# Side-chain substitutions in an antibody Fv directed at a bacterial UPF0033 domain

A helical surface that intersperses nonpolar side chains with charged ones poses a chemical problem: a binder must cover the former without stranding the latter away from water or a polar partner. The site examined here, on a bacterial UPF0033 domain-containing protein, was of this kind.

Target sequence: MDIRAHVCPMTWVRVKLALERVDSGALLEVLLRGDEPLRNIPRSAAGEGHELVSSGPGHADGEHRLVLRKKR

Starting Fv: VH: QVQLVQSGAEVKKPGSSVKVSCKASGGTLSDYLLHWVRQAPGQGLEWMGEIYPKYGATDYNQRFKGRVTITADESTSTAYMELSSLRSEDTAVYYCARGNEETGVLAFEIWGQGTLVTVSS VL: DIVMTQTPLSLSVTPGQPASISCRSSQSLLNGIGKNELHWYLQKPGQSPQLLIYEASNRASGVPDRFSGSGSGTDFTLKISRVEAEDVGVYYCMQSFQLPETFGQGTKLEIK

Predicted structure:
Amino acid sequence: MDIRAHVCPMTWVRVKLALERVDSGALLEVLLRGDEPLRNIPRSAAGEGHELVSSGPGHADGEHRLVLRKKR
Amino acid sequence: QVQLVQSGAEVKKPGSSVKVSCKASGGTLSDYLLHWVRQAPGQGLEWMGEIYPKYGATDYNQRFKGRVTITADESTSTAYMELSSLRSEDTAVYYCARGNEETGVLAFEIWGQGTLVTVSS
Amino acid sequence: DIVMTQTPLSLSVTPGQPASISCRSSQSLLNGIGKNELHWYLQKPGQSPQLLIYEASNRASGVPDRFSGSGSGTDFTLKISRVEAEDVGVYYCMQSFQLPETFGQGTKLEIK
């Protein structure tokens, strides 16, 4: 999913709602922009029991790609 | 059953503002995206913006160039859409809408009855 | 903005006959979790829109099984297997893949 057009706290809201739409243990890929969502999304996801599986660079400078796993 | 009940019709002059309310009855607005959609007479549907009331997080359609402000009051289960610098082209029926657990938060399952706003010059 | 194009814009159907409405998006609506972010609404005369189909093919609660949705990516179809008088109104497709969320122009269904 792509949240580059959003700013916090809507960035986390979009990810949270997407995680609600997938099965337990499923993977969600997130494309984001900026340091604030890069820090907040893994922290917020962990707070709800989800797992950060991977983190890496996105398509351009300042962009990042995360992979989350929905809690069991 | 959750219902969205909107405030009544309004007649406004160009250059003024309007604030439309949307109250959830038989349920809550928390944990759901609430959307505002408008429909000019004889026209299609246009998405205006959204709010997640729990966090006060909003997104807006850039076509309104900052004229739209969406707010919510969790204590009363009521959301508000304010449209400023009104023009005659803003004459429309304004709807609030939200999703549900079965359909997800991005499909608009529950709609308010609509609020007619007439901007007369 | 994602442009949503509906065809036909108007449809006149004999009661009991099938109807088919097409919706095409200017880009793919298939998200990274394998769901199409495409939804169908019916607006009956004088009423608010009501959800018929979500995520391309799922019927909303209370929607009769004569309504079905299909398609993926950029091409989507709403079918009514047997049109009834209560099906009269304007049908809209909507995408939720990218902001701003956008609707098709609408397809007016009439009984002839």

All structures and binding outcomes described here were computed predictions, not measurements. Heavy- and light-chain residues carry the prefixes H: and L:, target residues carry none, and numbering is sequential along each chain.

In the starting model, H:Leu33, H:Tyr52, H:Tyr55 and H:Ala57 covered a nonpolar patch comprising Pro9, Met10, Trp12, Val13 and Leu17. H:Glu50 formed a salt bridge with Arg14, while L:Glu37 and L:Glu55 paired with Arg21. Each candidate was built from and compared with the best design so far, termed the reference.

## 1. L:Glu101

The first candidate changed L:glutamate 101 to tyrosine, replacing a side chain that only grazed Arg14. The result was a predicted gain, and it became the reference. The tyrosine hydrogen-bonded to Arg14, which also acquired a salt bridge with H:Asp59. Either the new bond or the removal of a poorly engaged acid may have helped.

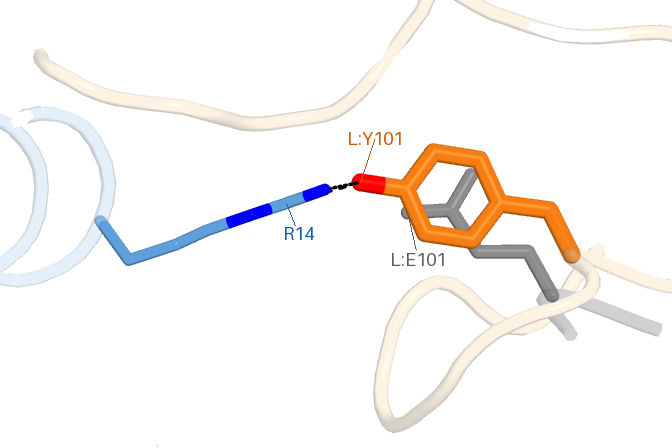
L:glutamate 101 to tyrosine beside Arg14, with the old side chain gray, the new one orange and the target blue. Dashes in these pictures mark polar contacts in a single prediction; the description keeps to bonds found in a majority of the models.

## 2. H:Val105 and L:Phe97

H:valine 105 to tryptophan was paired with L:phenylalanine 97 to leucine. The valine had brushed Arg21, and the phenylalanine had no consistent target contact. This candidate scored below the reference and could not be placed reliably on the target. The bulky indole may have crowded the interface, although its effect was not isolated.

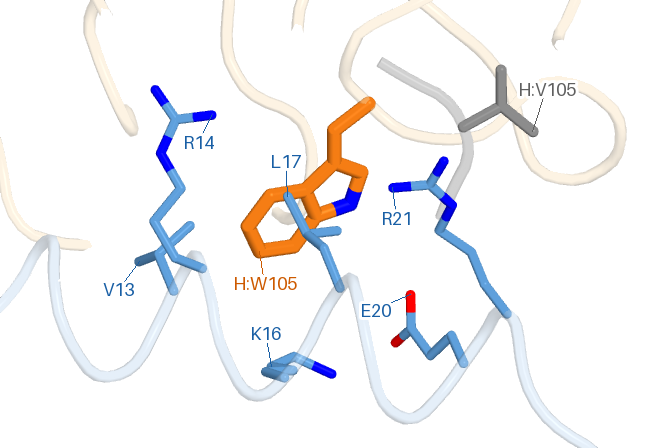
H:valine 105 to tryptophan, overlaid on the reference pose near Leu17, Glu20 and Arg21.

## 3. H:Tyr55 and L:Tyr101

H:tyrosine 55 to glutamate replaced the ring lying against Pro9, Trp12 and Val13, while L:tyrosine 101 to glutamate reverted Arg14's hydrogen-bond partner. A large predicted loss followed, with no dependable binding geometry. A carboxylate would probably suit that nonpolar patch poorly, and the reversion also undid an earlier gain.

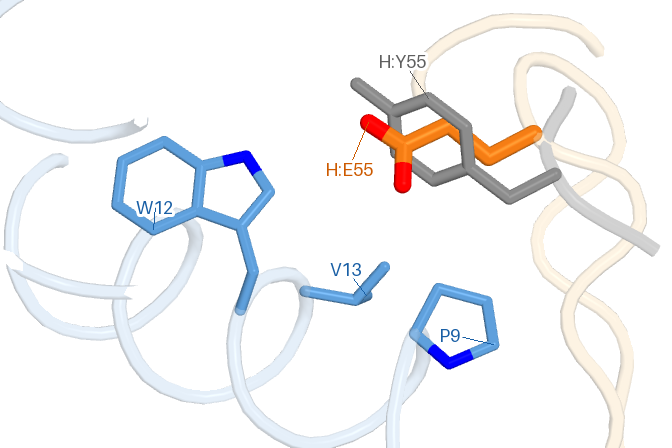
H:tyrosine 55 to glutamate, with Pro9, Trp12 and Val13.

## 4. H:Asp59 and L:Glu37

The substitutions were H:aspartate 59 to tyrosine and L:glutamate 37 to tyrosine. The aspartate had engaged His6, Met10 and Arg14, and the glutamate had paired with Arg21. The candidate was predicted to bind much more weakly, and its orientation was uncertain. Exchanging the arginines' charge partners for large neutral rings plausibly cost both attraction and fit.

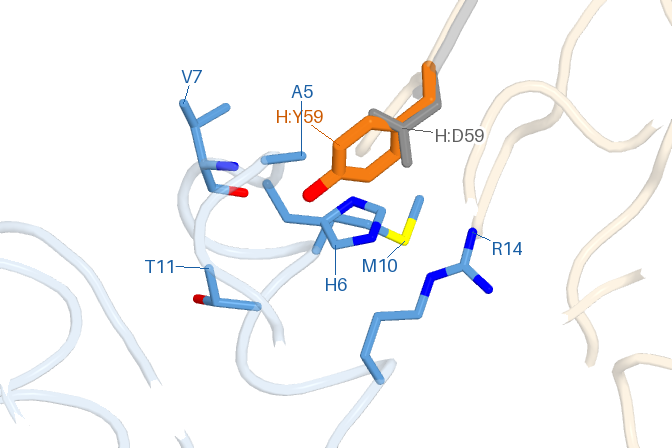
H:aspartate 59 to tyrosine, superimposed on the reference pose near His6, Met10 and Arg14.

## 5. H:Val105

H:valine 105 to alanine shortened a side chain in marginal contact with Arg21. Predicted binding was essentially unchanged, and the reference was kept. The alanine lightly touched Leu17, and L:Ile33 lost its packing against Arg21. The valine's extra methyl groups apparently contributed little.

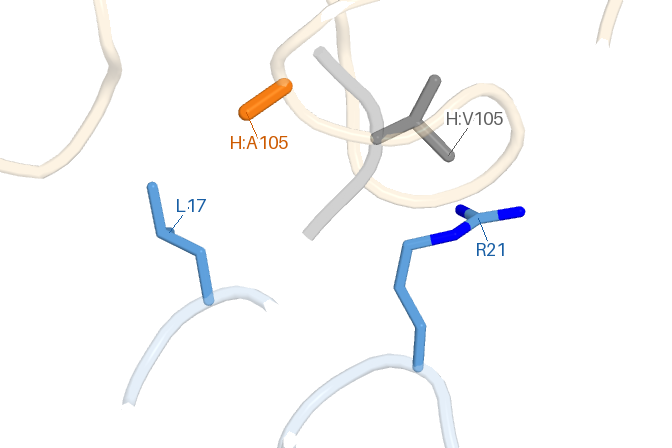
H:valine 105 to alanine, with Leu17 and Arg21.

## 6. H:Tyr55 and L:Asn31

This candidate combined H:tyrosine 55 to arginine, over Pro9, Trp12 and Val13, with L:asparagine 31 to leucine, at the fringe of Arg21. It scored far below the reference and yielded no trustworthy contacts. Together with candidate 3, it suggested that neither charge could replace the ring, though both candidates carried a second substitution.

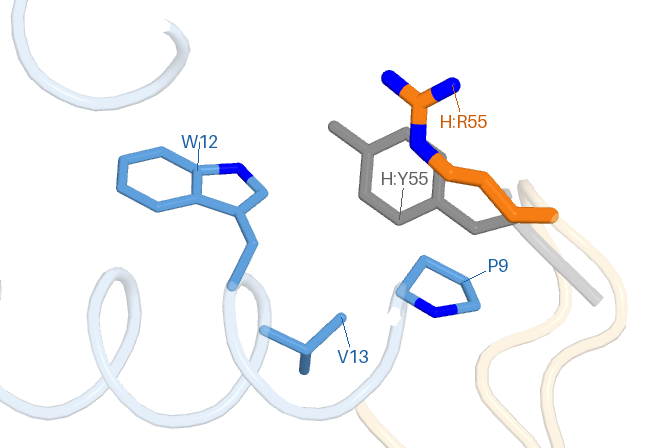
H:tyrosine 55 to arginine, overlaid on the reference pose beside Pro9, Trp12 and Val13.

## 7. H:Asp59, L:Gly32 and L:Leu99

H:aspartate 59 to glutamate was accompanied by L:glycine 32 to serine and L:leucine 99 to threonine. The aspartate had contacted His6, Met10 and Arg14, the leucine had rested on His6, and the glycine had no regular partner. The predicted gain was large, and all three were carried forward.

H:Glu59 preserved the aspartate's interactions and added packing against His6, which L:Thr99 now only skimmed. L:Ser32 lay against Met1 and hydrogen-bonded to its backbone. The acid's longer reach and the serine's hydroxyl could both have contributed.

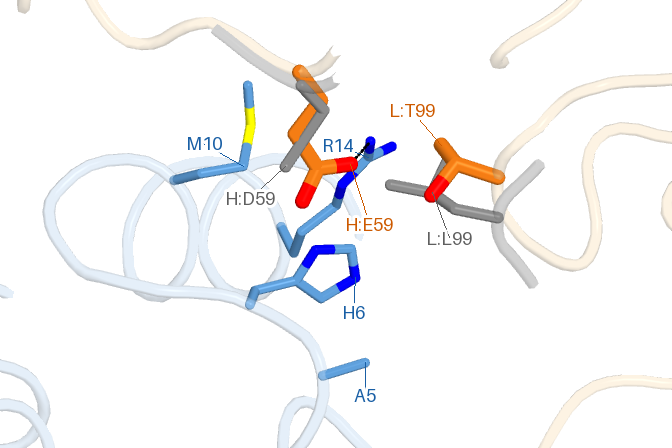
H:aspartate 59 to glutamate and L:leucine 99 to threonine, with Ala5, His6, Met10 and Arg14.

## 8. H:Leu33 and L:Ser32

H:leucine 33 to valine altered the residue covering Met10 and Leu17, and L:serine 32 to tyrosine altered the one bonded to Met1. Weaker binding was predicted. The valine scarcely reached Val13 and Leu17, while the tyrosine met Met1, Ala18 and Leu28 and bonded to the Ala18 backbone. H:Tyr55 gained a hydrogen bond to Glu48, but L:Ile33 left Val22. The lost nonpolar packing may have outweighed the additions.

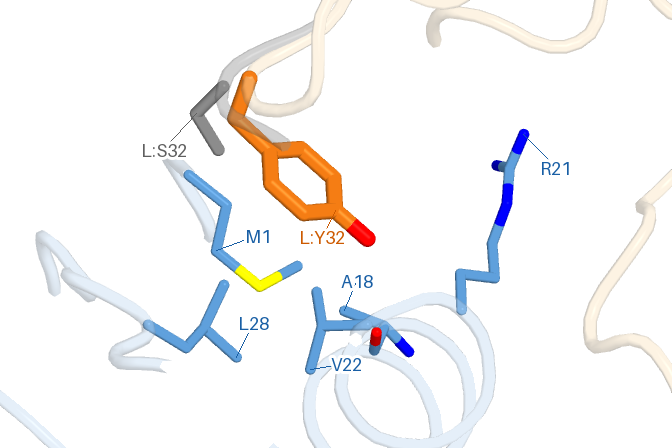
L:serine 32 to tyrosine among Met1, Ala18, Arg21, Val22 and Leu28.

## 9. H:Leu33, H:Tyr52 and H:Ala57

H:leucine 33 to arginine, H:tyrosine 52 to phenylalanine and H:alanine 57 to methionine were made together. The original residues had collectively covered Pro9, Met10, Val13 and Leu17. The candidate fell far below the reference, without a well-defined complex. A charge facing Met10 and Leu17 was a plausible cause, as was added bulk at H:57.

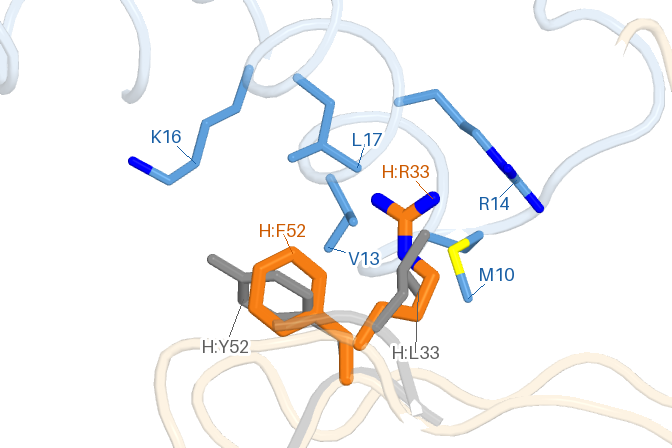
H:leucine 33 to arginine and H:tyrosine 52 to phenylalanine, overlaid on the reference pose near Met10, Val13 and Leu17.

## 10. H:Glu59 and L:Thr99

H:glutamate 59 to aspartate and L:threonine 99 to leucine restored two starting residues. The glutamate had engaged His6, Met10 and Arg14, and the threonine had skimmed His6 and Arg14. The outcome was a predicted loss.

The aspartate kept Met10 and Arg14 but lacked the His6 hydrogen bond. The leucine returned to His6, L:Ser32 lost its Met1 packing, and the H:Gly104 backbone bonded to Arg21. The glutamate–threonine pair therefore probably supplied part of the gain in candidate 7.

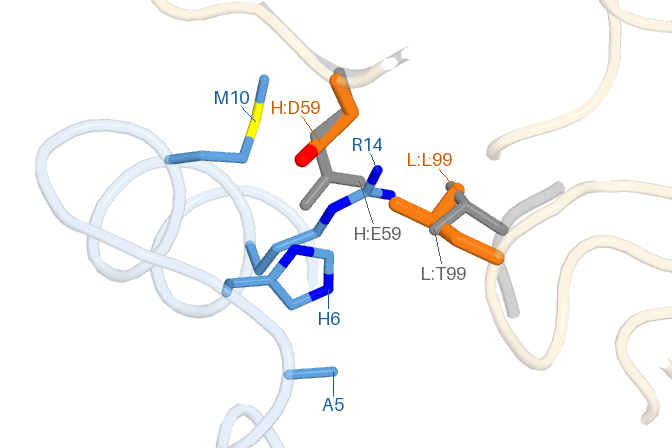
H:glutamate 59 to aspartate and L:threonine 99 to leucine, with Ala5, His6, Met10 and Arg14.

## 11. H:Leu33, H:Leu106 and L:Tyr101

This candidate carried H:leucine 33 to isoleucine, H:leucine 106 to valine and L:tyrosine 101 to valine. H:Leu33 had covered Met10 and Leu17, H:Leu106 had bordered Arg14, Leu17 and Arg21, and L:Tyr101 had bonded to Arg14. It was predicted to bind far more weakly, and no reliable arrangement emerged. Side chains branching close to the backbone may have fitted poorly, but their effects could not be separated.

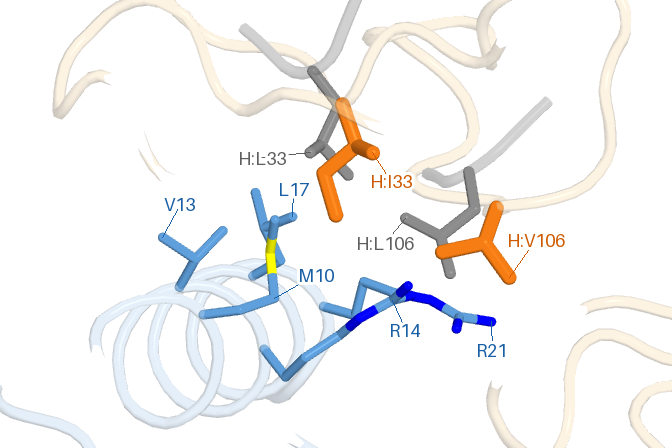
H:leucine 33 to isoleucine and H:leucine 106 to valine, near Met10, Arg14 and Leu17.

## 12. H:Glu50

H:glutamate 50 to aspartate removed one methylene from a residue that lay against Met10 and formed a salt bridge with Arg14. This alone produced a large predicted loss and left the binding mode unresolved. Because charge was conserved, the position most likely required glutamate's reach.

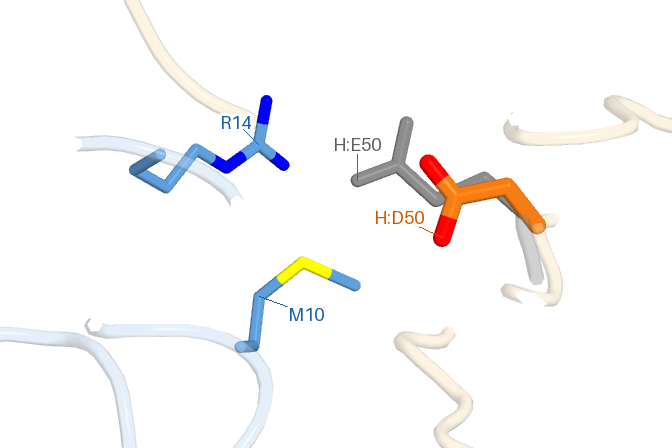
H:glutamate 50 to aspartate, superimposed on the reference pose with Met10 and Arg14.

## 13. L:Asn31 and L:Lys35

L:asparagine 31 to aspartate and L:lysine 35 to tyrosine changed residues on the margin of Arg21. The candidate was predicted to bind more tightly and became the reference. L:Tyr35 lay against Arg21 and bonded to its backbone, whereas L:Asp31 made no persistent contact. H:Glu101 gained packing with Leu17, L:Ile33 exchanged Arg21 for Ala18 and Leu28, and L:Ser32 lost its Met1 packing. Both the ring and a more negative loop beside the arginine may have helped.

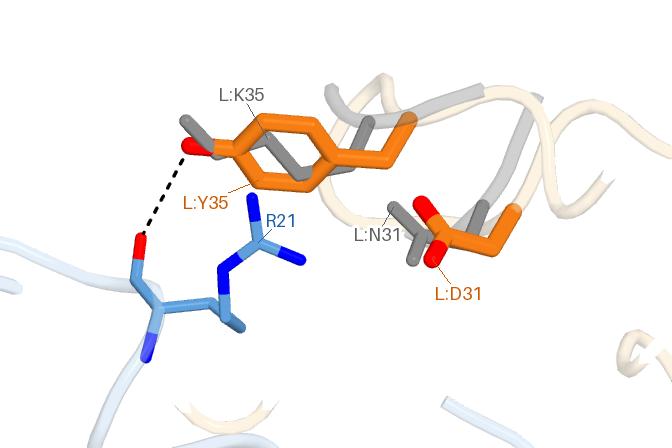
L:lysine 35 to tyrosine and L:asparagine 31 to aspartate, with Arg21.

## 14. H:Tyr55, H:Gly104 and L:Ser32

H:tyrosine 55 to asparagine was combined with H:glycine 104 to isoleucine and L:serine 32 to glycine. The tyrosine had covered Pro9, Trp12 and Val13 and hydrogen-bonded to Trp12; the glycine had grazed Leu17, Glu20 and Arg21; the serine had bonded to Met1. The candidate scored far below the reference.

The asparagine retained only Pro9, and neither other new residue engaged the target consistently. H:Glu101 lost Leu17, and L:Tyr35 lost its backbone bond. This broad thinning of the interface probably explained the result.

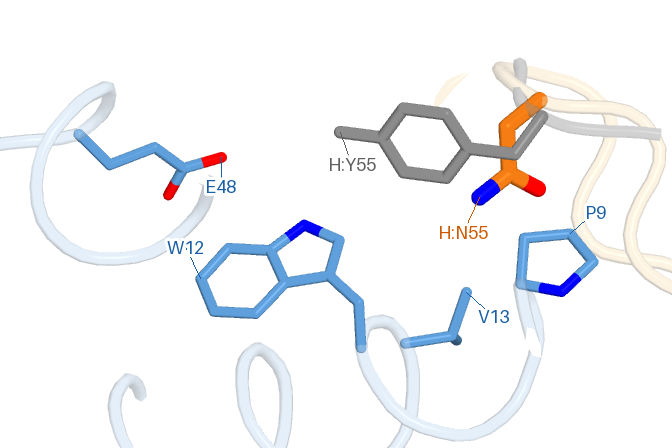
H:tyrosine 55 to asparagine, with Pro9, Trp12, Val13 and Glu48.

## 15. H:Thr103 and L:Tyr101

H:threonine 103 to lysine changed a residue whose backbone bonded to Arg21, and L:tyrosine 101 to threonine replaced a hydrogen-bond partner of Arg14. This candidate scored above the reference and succeeded it.

The lysine lay against Glu20, the threonine had no lasting contact, and L:Ile33 regained Arg21. However, the H:Glu59 salt bridge, the H:Glu101 packing and the L:Tyr35 backbone bond disappeared, and H:Lys54 approached the like-charged Lys16. A positive charge near Glu20 may have been useful, but the contacts did not readily explain the gain.

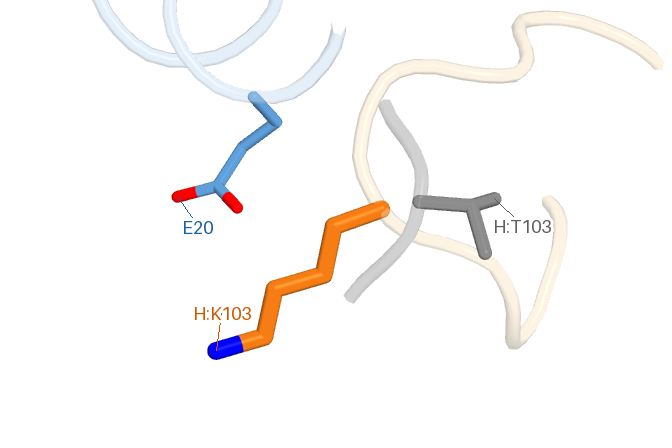
H:threonine 103 to lysine beside Glu20.

## 16. H:Tyr55 and L:Glu55

H:tyrosine 55 to phenylalanine removed the hydroxyl from the ring at Trp12, and L:glutamate 55 to serine removed an acid paired with Arg21. A predicted loss resulted. The phenylalanine preserved the nonpolar packing without the hydrogen bond, and the serine hardly reached Arg21, which also lost L:Ile33. H:Glu59 recovered its His6 packing and Arg14 salt bridge, and H:Glu101 regained Leu17, but these apparently did not offset the missing polar interactions.

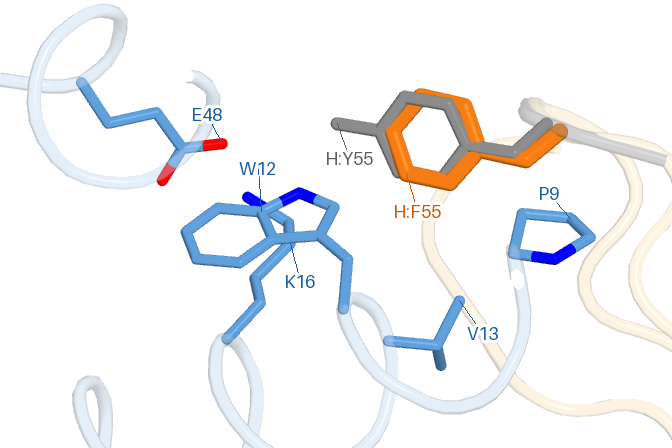
H:tyrosine 55 to phenylalanine near Pro9, Trp12 and Val13.

## 17. H:Tyr52, H:Tyr55 and L:Ser32

The substitutions were H:tyrosine 52 to isoleucine, H:tyrosine 55 to methionine and L:serine 32 to phenylalanine. The tyrosines had together covered Pro9, Trp12 and Val13, and the serine had bonded to the Met1 backbone. Predicted binding was much weaker, and the complex was too uncertain to interpret. Loss of the tyrosine rings, of hydrogen bonding, or of both may have been responsible.

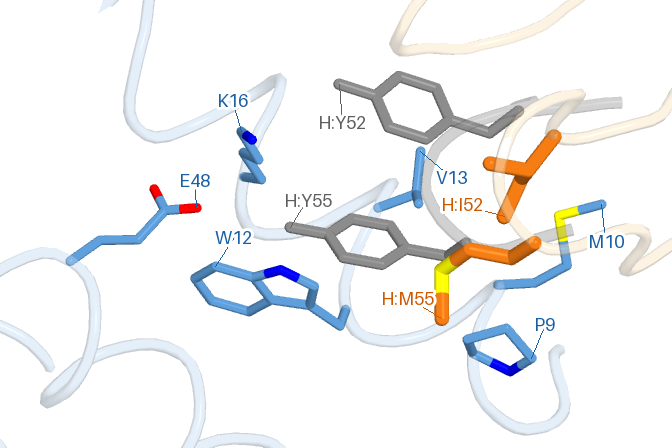
H:tyrosine 55 to methionine and H:tyrosine 52 to isoleucine, near Pro9, Met10, Trp12 and Val13.

## Final design and preferences of the site

Candidate 15 was the best design overall, combining the substitutions of candidates 7 and 13 with its own. It scored far above the starting Fv, and its interface was predicted with confidence.

Final Fv: VH: QVQLVQSGAEVKKPGSSVKVSCKASGGTLSDYLLHWVRQAPGQGLEWMGEIYPKYGATEYNQRFKGRVTITADESTSTAYMELSSLRSEDTAVYYCARGNEEKGVLAFEIWGQGTLVTVSS VL: DIVMTQTPLSLSVTPGQPASISCRSSQSLLDSIGYNELHWYLQKPGQSPQLLIYEASNRASGVPDRFSGSGSGTDFTLKISRVEAEDVGVYYCMQSFQTPTTFGQGTKLEIK

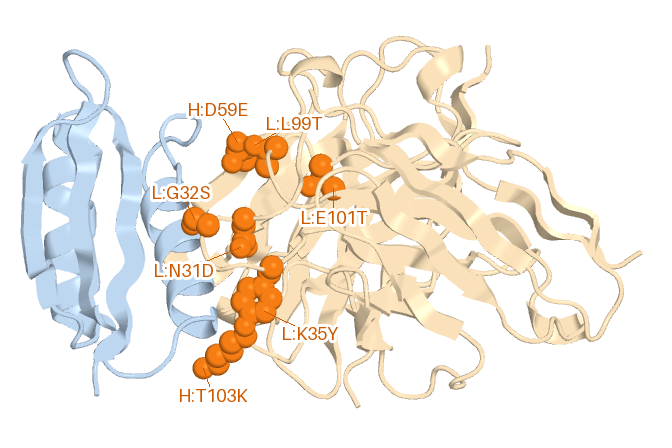
The final complex, with the target pale blue, the binder pale orange and side chains that differ from the start shown as orange spheres.

The predictions favored an uncharged cover for Pro9, Met10, Trp12, Val13 and Leu17: leucine at H:33, tyrosines at H:52 and H:55, and alanine at H:57. Around it, they favored long acids, with H:Glu50 reaching Arg14, H:Glu59 reaching His6 and L:Glu55 reaching Arg21. At the rim, the best design placed a small hydrogen-bonding L:Ser32 at Met1, nonpolar L:Ile33 against Ala18, Val22 and Leu28, aromatic L:Tyr35 along Arg21, and H:Lys103 by Glu20.

Candidates fared worse when they put charge on the nonpolar patch, replaced H:Leu33 or H:Tyr55, added bulk at H:105, or shortened or removed the acids paired with the arginines. Most of these preferences rested on combined substitutions; the most direct was for glutamate over aspartate at H:50, where matching the charge was not enough.